# Nanobody design against an LprI-like protein

The target is lysozyme inhibitor LprI-like N-terminal domain-containing protein.

Target sequence: MKKLMLALLVLFYGVAHAECKTGNVYSDIECFEKQLKTDKAKMNKIYNKLASNLDSEGKASLENSQKAWLDYRTKQCSGLMGYYGSQAMGAGSHLIILSCEADKTKERLNELKSLDL

Starting nanobody, numbered sequentially: QVQLVETGGGLVQPGGSLRLSCTASGFTFRDSTMNWVRQAPGKGLEWLSSIIGNGSYTTYADSVKGRFTISRDNAKNTLYLQMNSLQPDDTAVYFCARGVATSGDDDFDYWGQGTQVTVSS

Predicted complex (target, then binder):
Amino acid sequence: MKKLMLALLVLFYGVAHAECKTGNVYSDIECFEKQLKTDKAKMNKIYNKLASNLDSEGKASLENSQKAWLDYRTKQCSGLMGYYGSQAMGAGSHLIILSCEADKTKERLNELKSLDL
Amino acid sequence: QVQLVETGGGLVQPGGSLRLSCTASGFTFRDSTMNWVRQAPGKGLEWLSSIIGNGSYTTYADSVKGRFTISRDNAKNTLYLQMNSLQPDDTAVYFCARGVATSGDDDFDYWGQGTQVTVSS
């Protein structure tokens, strides 16, 4: 019974996070754009909070980690996924890149939140 | 409505100084990392500097380190860029931007209109 309840929670959690994949390309683009904007704003807040509680060595490490992550997101989403998107043509390629960016940004936001004490 | 308004640009001779201001409204300024970014004529965007919300940590691009100083006054919702030892290569439109620190232009969610700085003899 507890394992079944955990499986149901994971399924509902997954569905809630997939709300931008409705099958309508233009609606899905708008949804991911909104998610990305919201998550970038949240990331700015958590980054400020983490940095304000760190010494100079910790602030430098956080900054370097953030720089590396931003470079990775660009190369992965606009670079690699952009290449695969160019094979699909049209609005599909924009959606592929934007979905990648939104997903990576959410993942990073959660990583940074895990450091908040 | 988030708004960022830059002021303080103008014409200055080489070696001169300017202080740019960016007045913010429509969000909790003290909770936001703020940035200065510039675009020289015919060039891409160049990130210059970032400052975290409480002002205790700043970073600079190598091209401006030692000459430019970012600061903020959270009581006035205002971001500043003190620019010293200006050279012709500093000629650009200067923008303030809100967003995750130390990134390119695609990570900033709000931008000002920009202010022109021209360094010419």

Every structure, gain, loss and neutral effect described here is computed rather than measured.

## Round 1: Val100Ser/Asp107Gln

In the binder's CDR3, Val100 rests against target Met43 and Gln66, while Asp107 forms salt bridges with target Lys40 and Arg73 and contacts Leu70. Introduced into the starting parent, Val100Ser/Asp107Gln produces a large predicted loss in binding. No reliable pose emerges, plausibly because hydrophobic packing and charge pairing disappear together.

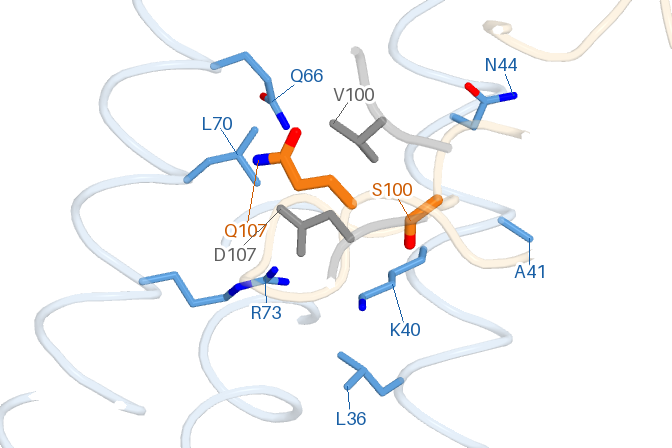
Val100Ser/Asp107Gln overlaid on the parent's pose, with old side chains gray, new ones orange and target residues, including Lys40, Gln66 and Arg73, blue. Throughout, dashed lines are the polar contacts of just the one model drawn; the description keeps to bonds found in a majority of the models.

## Round 2: Thr33Ser/Ser103Leu

Thr33 in CDR1 hydrogen-bonds to target Asn48 and has a backbone hydrogen bond with Asn44; Ser103 in CDR3 has no lasting partner. If the binder is given Thr33Ser/Ser103Leu, it is expected to bind worse. Its placement becomes uncertain. Serine keeps the hydroxyl but lacks the methyl that may orient it, though Leu103 could also contribute.

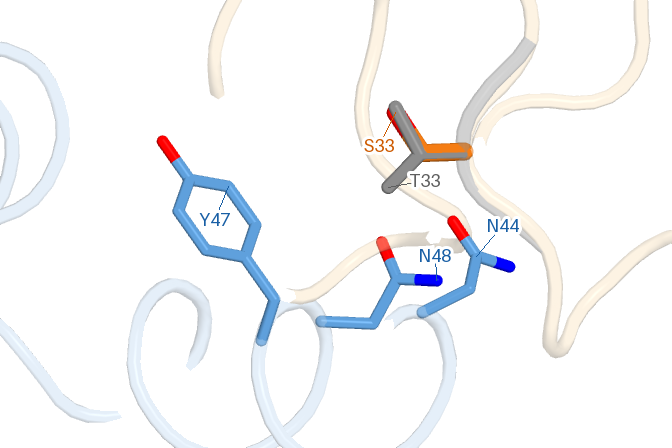
Thr33Ser overlaid near target Asn44, Tyr47 and Asn48.

## Round 3: Ser56Phe/Gly99Ala

Ser56 in CDR2 grazes target Lys59, and Gly99 in CDR3 grazes target Asn44. The computed binding call for Ser56Phe/Gly99Ala is a large loss. No dependable complex is found. Such faint contacts explain little, although either site may lack room for added bulk.

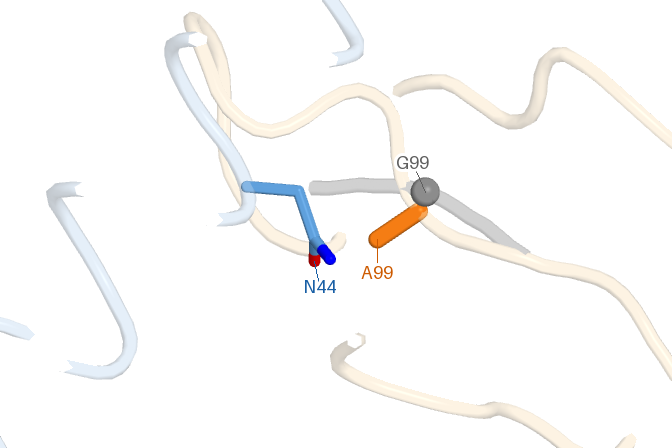
Gly99Ala overlaid beside target Asn44.

## Round 4: Thr33Lys/Asp109Glu

Binder Thr33 bonds with target Asn44 and Asn48, while Asp109 in CDR3 just reaches target Lys37 and Ala41. Introduced into the parent, Thr33Lys/Asp109Glu produces a steep drop in predicted binding. The pose is unresolved; a long lysine probably fits poorly where threonine bonds at short range.

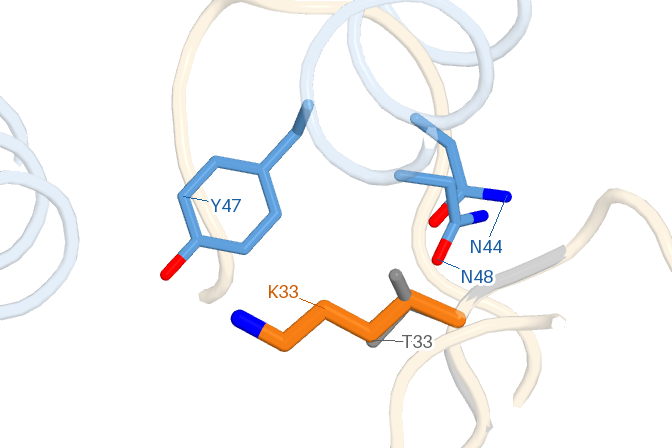
Thr33Lys overlaid near target Asn44, Tyr47 and Asn48.

## Round 5: Asp31Asn/Thr33Ser

Asp31 in CDR1 has a backbone hydrogen bond with target Asn48, which binder Thr33 also engages. Given Asp31Asn/Thr33Ser, the binder is predicted to bind far worse. It finds no convincing position. The loss exceeds that of round 2, which shares Thr33Ser, hinting that Asp31's charge matters too.

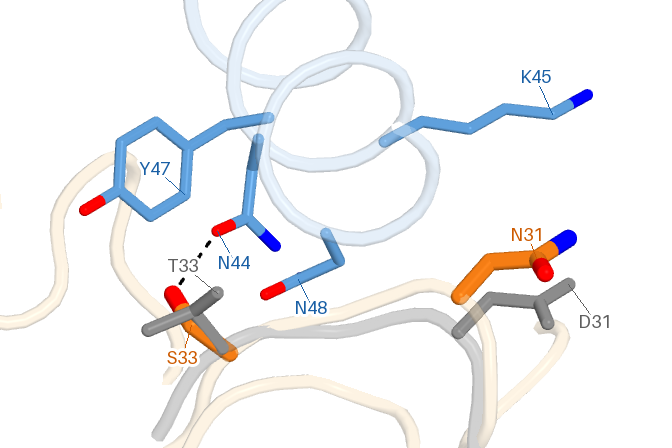
Asp31Asn/Thr33Ser with target Asn44, Lys45 and Asn48.

## Round 6: Tyr57Arg/Ala101Phe

Tyr57 in CDR2 lies against target Lys59 and Glu63, hydrogen-bonding to the latter; Ala101 in CDR3 brushes target Gln66 and Leu70. The modelled binding call for Tyr57Arg/Ala101Phe is a loss. New contacts cannot be assigned, but target Lys59 may repel the arginine.

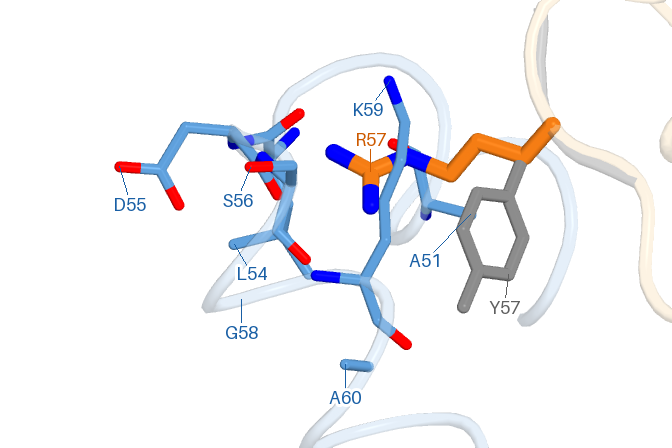
Tyr57Arg overlaid near target Asp55, Lys59 and Ala60.

## Round 7: Asp31Gln/Asp107Ile

Binder Asp31 bonds with target Asn48, and binder Asp107 pairs with target Lys40 and Arg73. Placed in the parent, Asp31Gln/Asp107Ile lowers predicted binding. The geometry is uncertain, but isoleucine cannot form salt bridges, which may explain part of the loss.

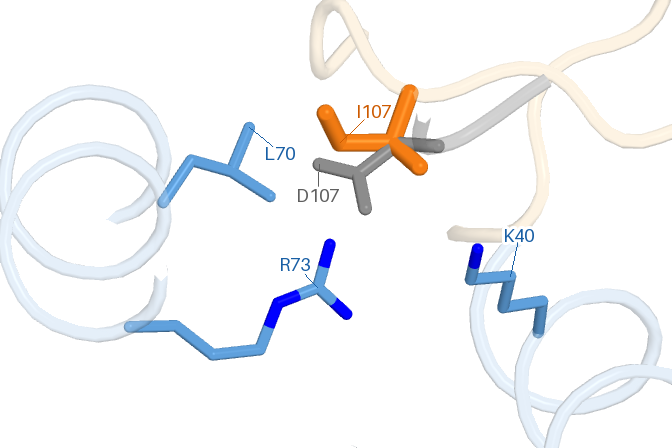
Asp107Ile overlaid among target Lys40, Leu70 and Arg73.

## Round 8: Ile52Ala/Asp107Tyr

Ile52 in CDR2 lightly contacts target Tyr47, Asn48 and Ala51, while binder Asp107 bridges target Lys40 and Arg73. If the binder receives Ile52Ala/Asp107Tyr, it is expected to bind much worse. No trustworthy pose remains. Losing nonpolar surface in one loop and charge in another could both be costly.

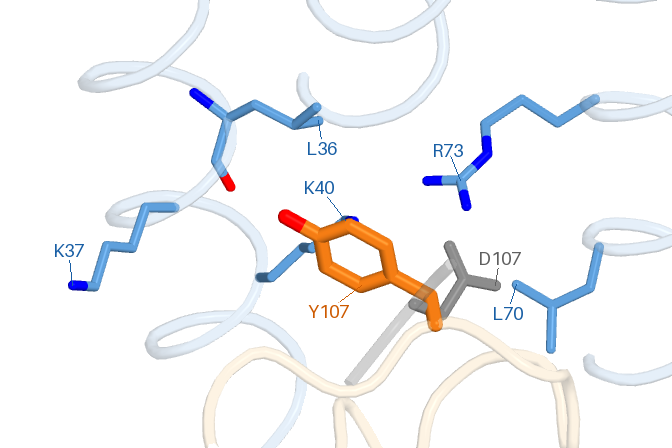
Asp107Tyr overlaid among target Lys40, Leu70 and Arg73.

## Round 9: Ile52Leu/Val100Leu

Binder Ile52 skims target Tyr47, Asn48 and Ala51, and binder Val100 sits against target Met43 and Gln66. The computed binding call for Ile52Leu/Val100Leu is a large gain, and this variant becomes the parent.

Leu52 now packs against target Tyr47, Ala51 and Lys59. Leu100 keeps valine's partners and adds target Asn44 and Tyr47. Leucine branches farther from the backbone than isoleucine or valine, which probably helps both loops reach the target's Tyr47 ring. The credit belongs to the pair.

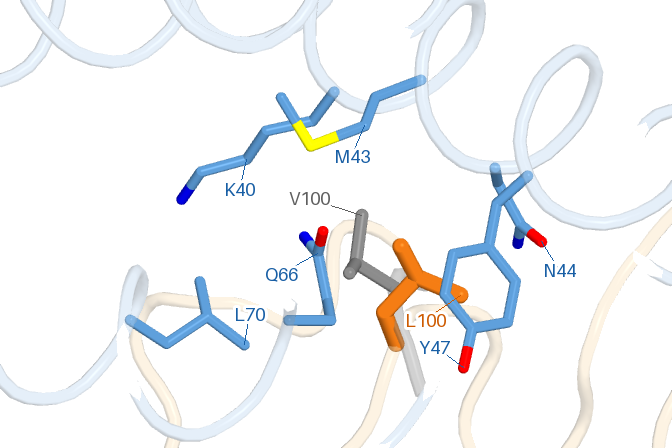
Val100Leu with target Met43, Asn44, Tyr47 and Gln66.

## Round 10: Thr33Tyr/Asp107Ile

In the new parent, Thr33 still bonds with target Asn44 and Asn48, and Asp107 pairs with target Arg73. Introduced here, Thr33Tyr/Asp107Ile produces a large predicted loss in binding. The binder cannot be placed reliably; the ring may crowd the target helix while isoleucine removes the salt bridge.

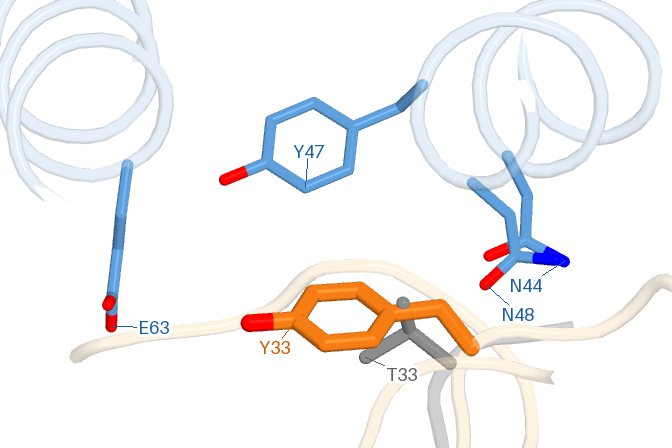
Thr33Tyr with target Asn44, Tyr47 and Asn48.

## Round 11: Tyr57Glu/Gly99Asn

Binder Tyr57 covers target Lys59, Ala60 and Glu63, while binder Gly99 just meets target Asn44. Given Tyr57Glu/Gly99Asn, the binder is predicted to bind far worse. No clear arrangement emerges. Target Glu63 may repel the glutamate, or, as round 3 allows, position 99 may need glycine's small size.

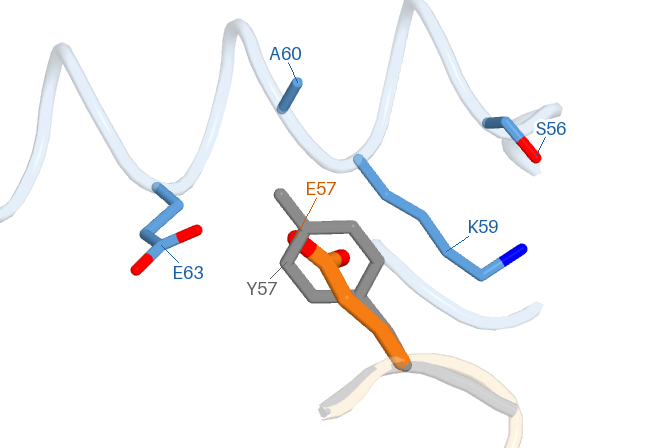
Tyr57Glu overlaid near target Lys59, Ala60 and Glu63.

## Round 12: Ala101Phe/Asp106Gln

Binder Ala101 brushes target Lys67 and Leu70. Asp106 in CDR3 has a backbone hydrogen bond with target Lys40 but lies near the similarly charged target Glu101. The modelled binding call for Ala101Phe/Asp106Gln is essentially no change, so the parent stays.

Phe101 settles against target Glu63 and Lys67, while Gln106 holds no persistent contact. Added packing and relieved repulsion may offset the lost bond.

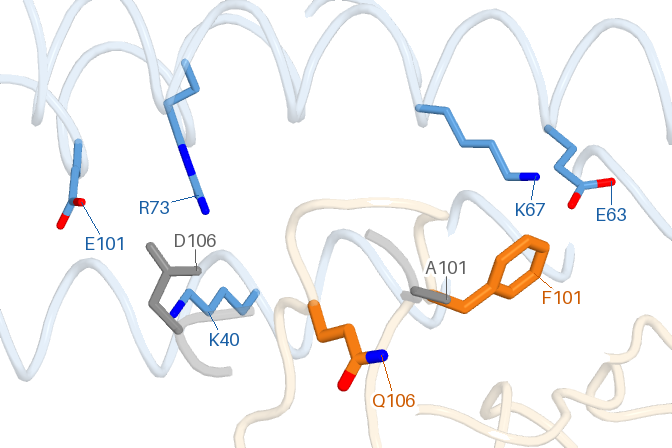
Ala101Phe/Asp106Gln with target Lys40, Glu63, Lys67 and Glu101.

## Round 13: Thr33Gln/Asp106Asn

Binder Thr33 bonds with target Asn44 and Asn48, and binder Asp106 with target Lys40. Introduced into the parent, Thr33Gln/Asp106Asn sharply reduces predicted binding.

Gln33 keeps the backbone bond with target Asn44 but loses Asn48. Asn106 disengages, while binder Asp105 picks up target Leu70. Since disengaging position 106 is tolerated in round 12, the missing Asn48 bond is the likelier cause.

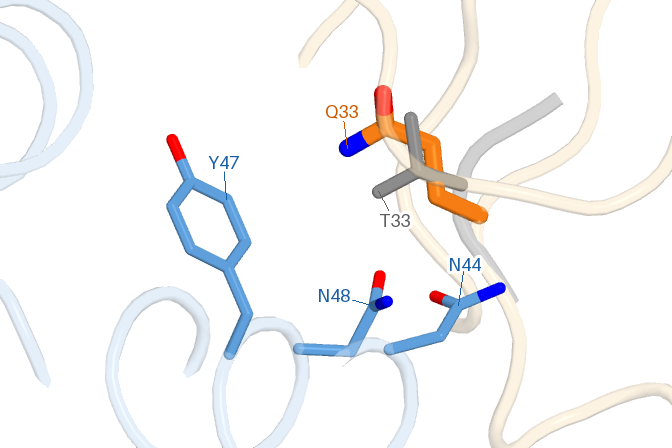
Thr33Gln with target Asn44, Tyr47 and Asn48.

## Round 14: Thr102Phe/Asp107Tyr

In CDR3, Thr102 leans on target Leu70 and Asp107 pairs with target Arg73. If the binder is given Thr102Phe/Asp107Tyr, it is expected to bind much worse.

Yet Phe102 contacts target Tyr47, Glu63, Gln66 and Lys67, and Tyr107 spreads over target Lys40, Met43, Trp69, Leu70 and Arg73, hydrogen-bonding to the arginine. These contacts do not explain the loss, unless aromatic packing is a poor substitute for the salt bridge.

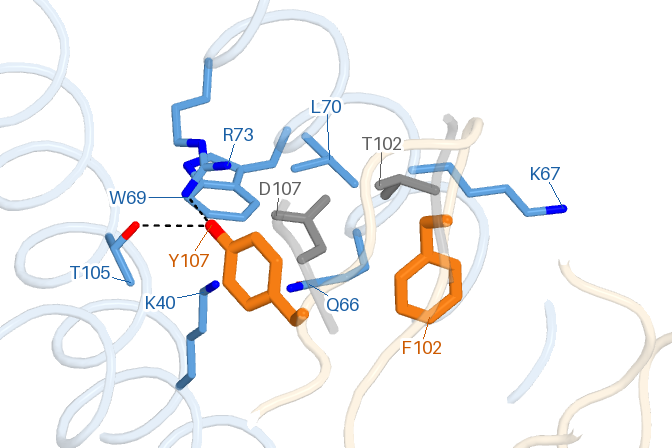
Thr102Phe/Asp107Tyr with target Lys40, Lys67, Trp69 and Arg73.

## Round 15: Asp31Asn/Tyr57Asn

Binder Asp31 has its backbone bond with target Asn48; binder Tyr57 covers target Lys59 and Ala60 and bonds to Glu63. The computed binding call for Asp31Asn/Tyr57Asn is a large loss. The pose is undetermined. Asp31Asn also accompanies a large loss in round 5, casting suspicion on the removed charge.

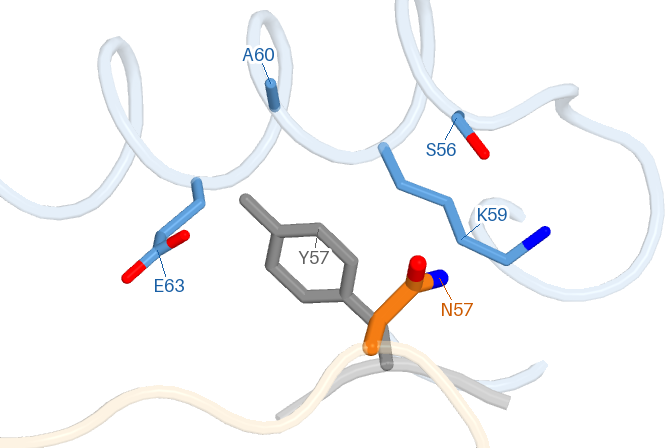
Tyr57Asn overlaid near target Lys59, Ala60 and Glu63.

## Round 16: Gly53Ser/Thr59Val

In CDR2, Gly53 makes a backbone hydrogen bond with target Asn48, and Thr59 rests on target Glu63. Placed in the parent, Gly53Ser/Thr59Val produces a severe predicted loss in binding. No credible complex results. Serine may obstruct the close approach to Asn48, and valine offers the charged Glu63 no hydroxyl.

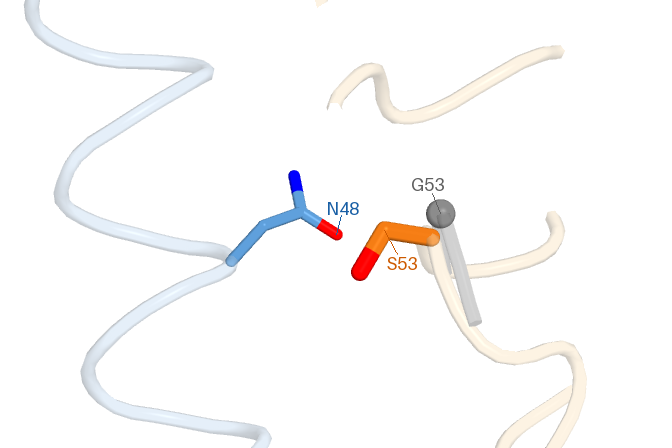
Gly53Ser overlaid beside target Asn48.

## Round 17: Ser32Asp/Tyr57Asn

Ser32 in CDR1 grazes target Asn44 and Asn48, while binder Tyr57 engages target Lys59, Ala60 and Glu63. Given Ser32Asp/Tyr57Asn, the binder is predicted to bind better, and it becomes the parent.

Asp32 presses against target Asn44 and forms a salt bridge with Lys45, whereas Asn57 scarcely reaches target Glu63. Elsewhere in the binder, Ser56 gains a hydrogen bond to target Lys59, Thr102 meets target Lys67 and Asp105 meets target Leu70, while Leu52 releases target Ala51 and Lys59. The new salt bridge is a plausible driver, though neither mutation is tested alone.

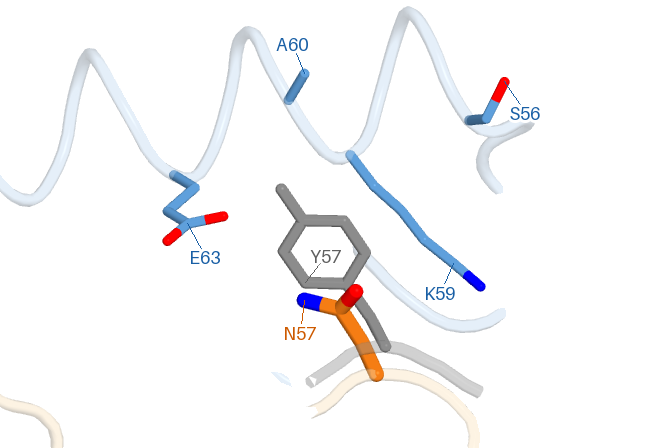
Tyr57Asn with target Lys59, Ala60 and Glu63.

## Round 18: Asp31Glu/Asp32Ser

Binder Asp31 now only skims target Asn44, Lys45 and Asn48, while binder Asp32 pairs with Lys45. The modelled binding call for Asp31Glu/Asp32Ser is a large loss. Placement becomes unreliable. Serine gives up the salt bridge, and the longer acid next door apparently cannot compensate.

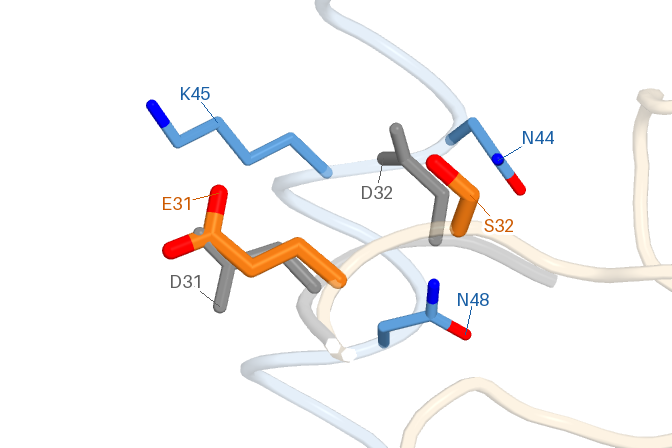
Asp31Glu/Asp32Ser with target Asn44, Lys45 and Asn48.

## Round 19: Thr102Glu/Tyr110Phe

In CDR3, Thr102 lies against target Lys67 and Tyr110 against target Lys37. Introduced into the parent, Thr102Glu/Tyr110Phe produces a predicted loss in binding.

Phe110 preserves its contact. Glu102 forms a salt bridge with target Lys67 but also approaches Glu63. Binder Leu100 loses target Gln66, and binder Asp105 leaves target Leu70 and Asp71. Repulsion from Glu63 and loosened loop packing may outweigh the new charge pair.

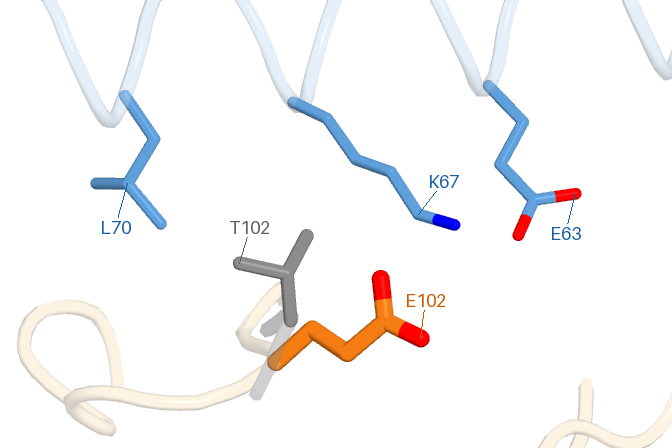
Thr102Glu with target Glu63, Lys67 and Leu70.

## What this target wants from a binder

The best design comes from round 17 and carries Ser32Asp/Ile52Leu/Tyr57Asn/Val100Leu. It has a confidently modelled interface and is predicted to bind far better than the starting nanobody.

Final sequence: QVQLVETGGGLVQPGGSLRLSCTASGFTFRDDTMNWVRQAPGKGLEWLSSILGNGSNTTYADSVKGRFTISRDNAKNTLYLQMNSLQPDDTAVYFCARGLATSGDDDFDYWGQGTQVTVSS

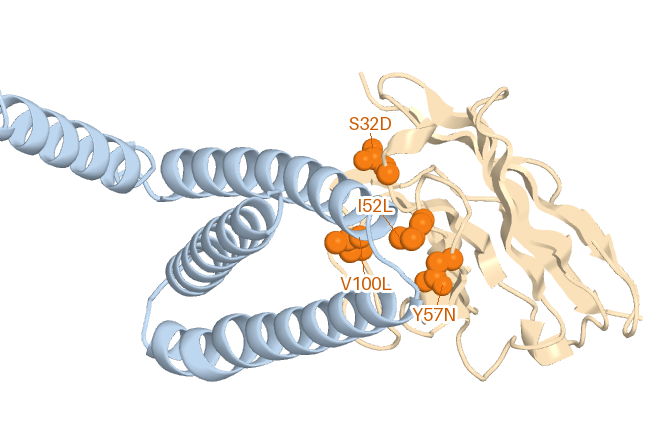
The final complex, with the target pale blue, the binder pale orange and side chains that differ from the start as orange spheres.

Because mutations come in pairs, preferences at single positions are inferences. On this helical surface, the predictions favor leucines at binder positions 52 and 100, both packed against target Tyr47. Beside them, they favor compact residues that hydrogen-bond at close range: Thr33 with target Asn44 and Asn48, and Gly53 with target Asn48.

They also favor aspartates facing the target's basic residues, with Asp32 at target Lys45 and Asp107 at target Lys40 and Arg73. Binder Asp106, Phe108 and Asp109 support the latter patch, while binder Ser56, Thr102, Asp105 and Tyr110 reach target Lys59, Lys67, Leu70 and Lys37, respectively. Position 57 can do without its ring, at least alongside Asp32.

The predictions argue against replacing binder Asp31 or Thr33, enlarging Gly53 or Gly99, making position 100 small and polar, or putting an acid at 102 near target Glu63. They consistently disfavor variants that remove Asp107's charge, even when a larger side chain touches more of the target.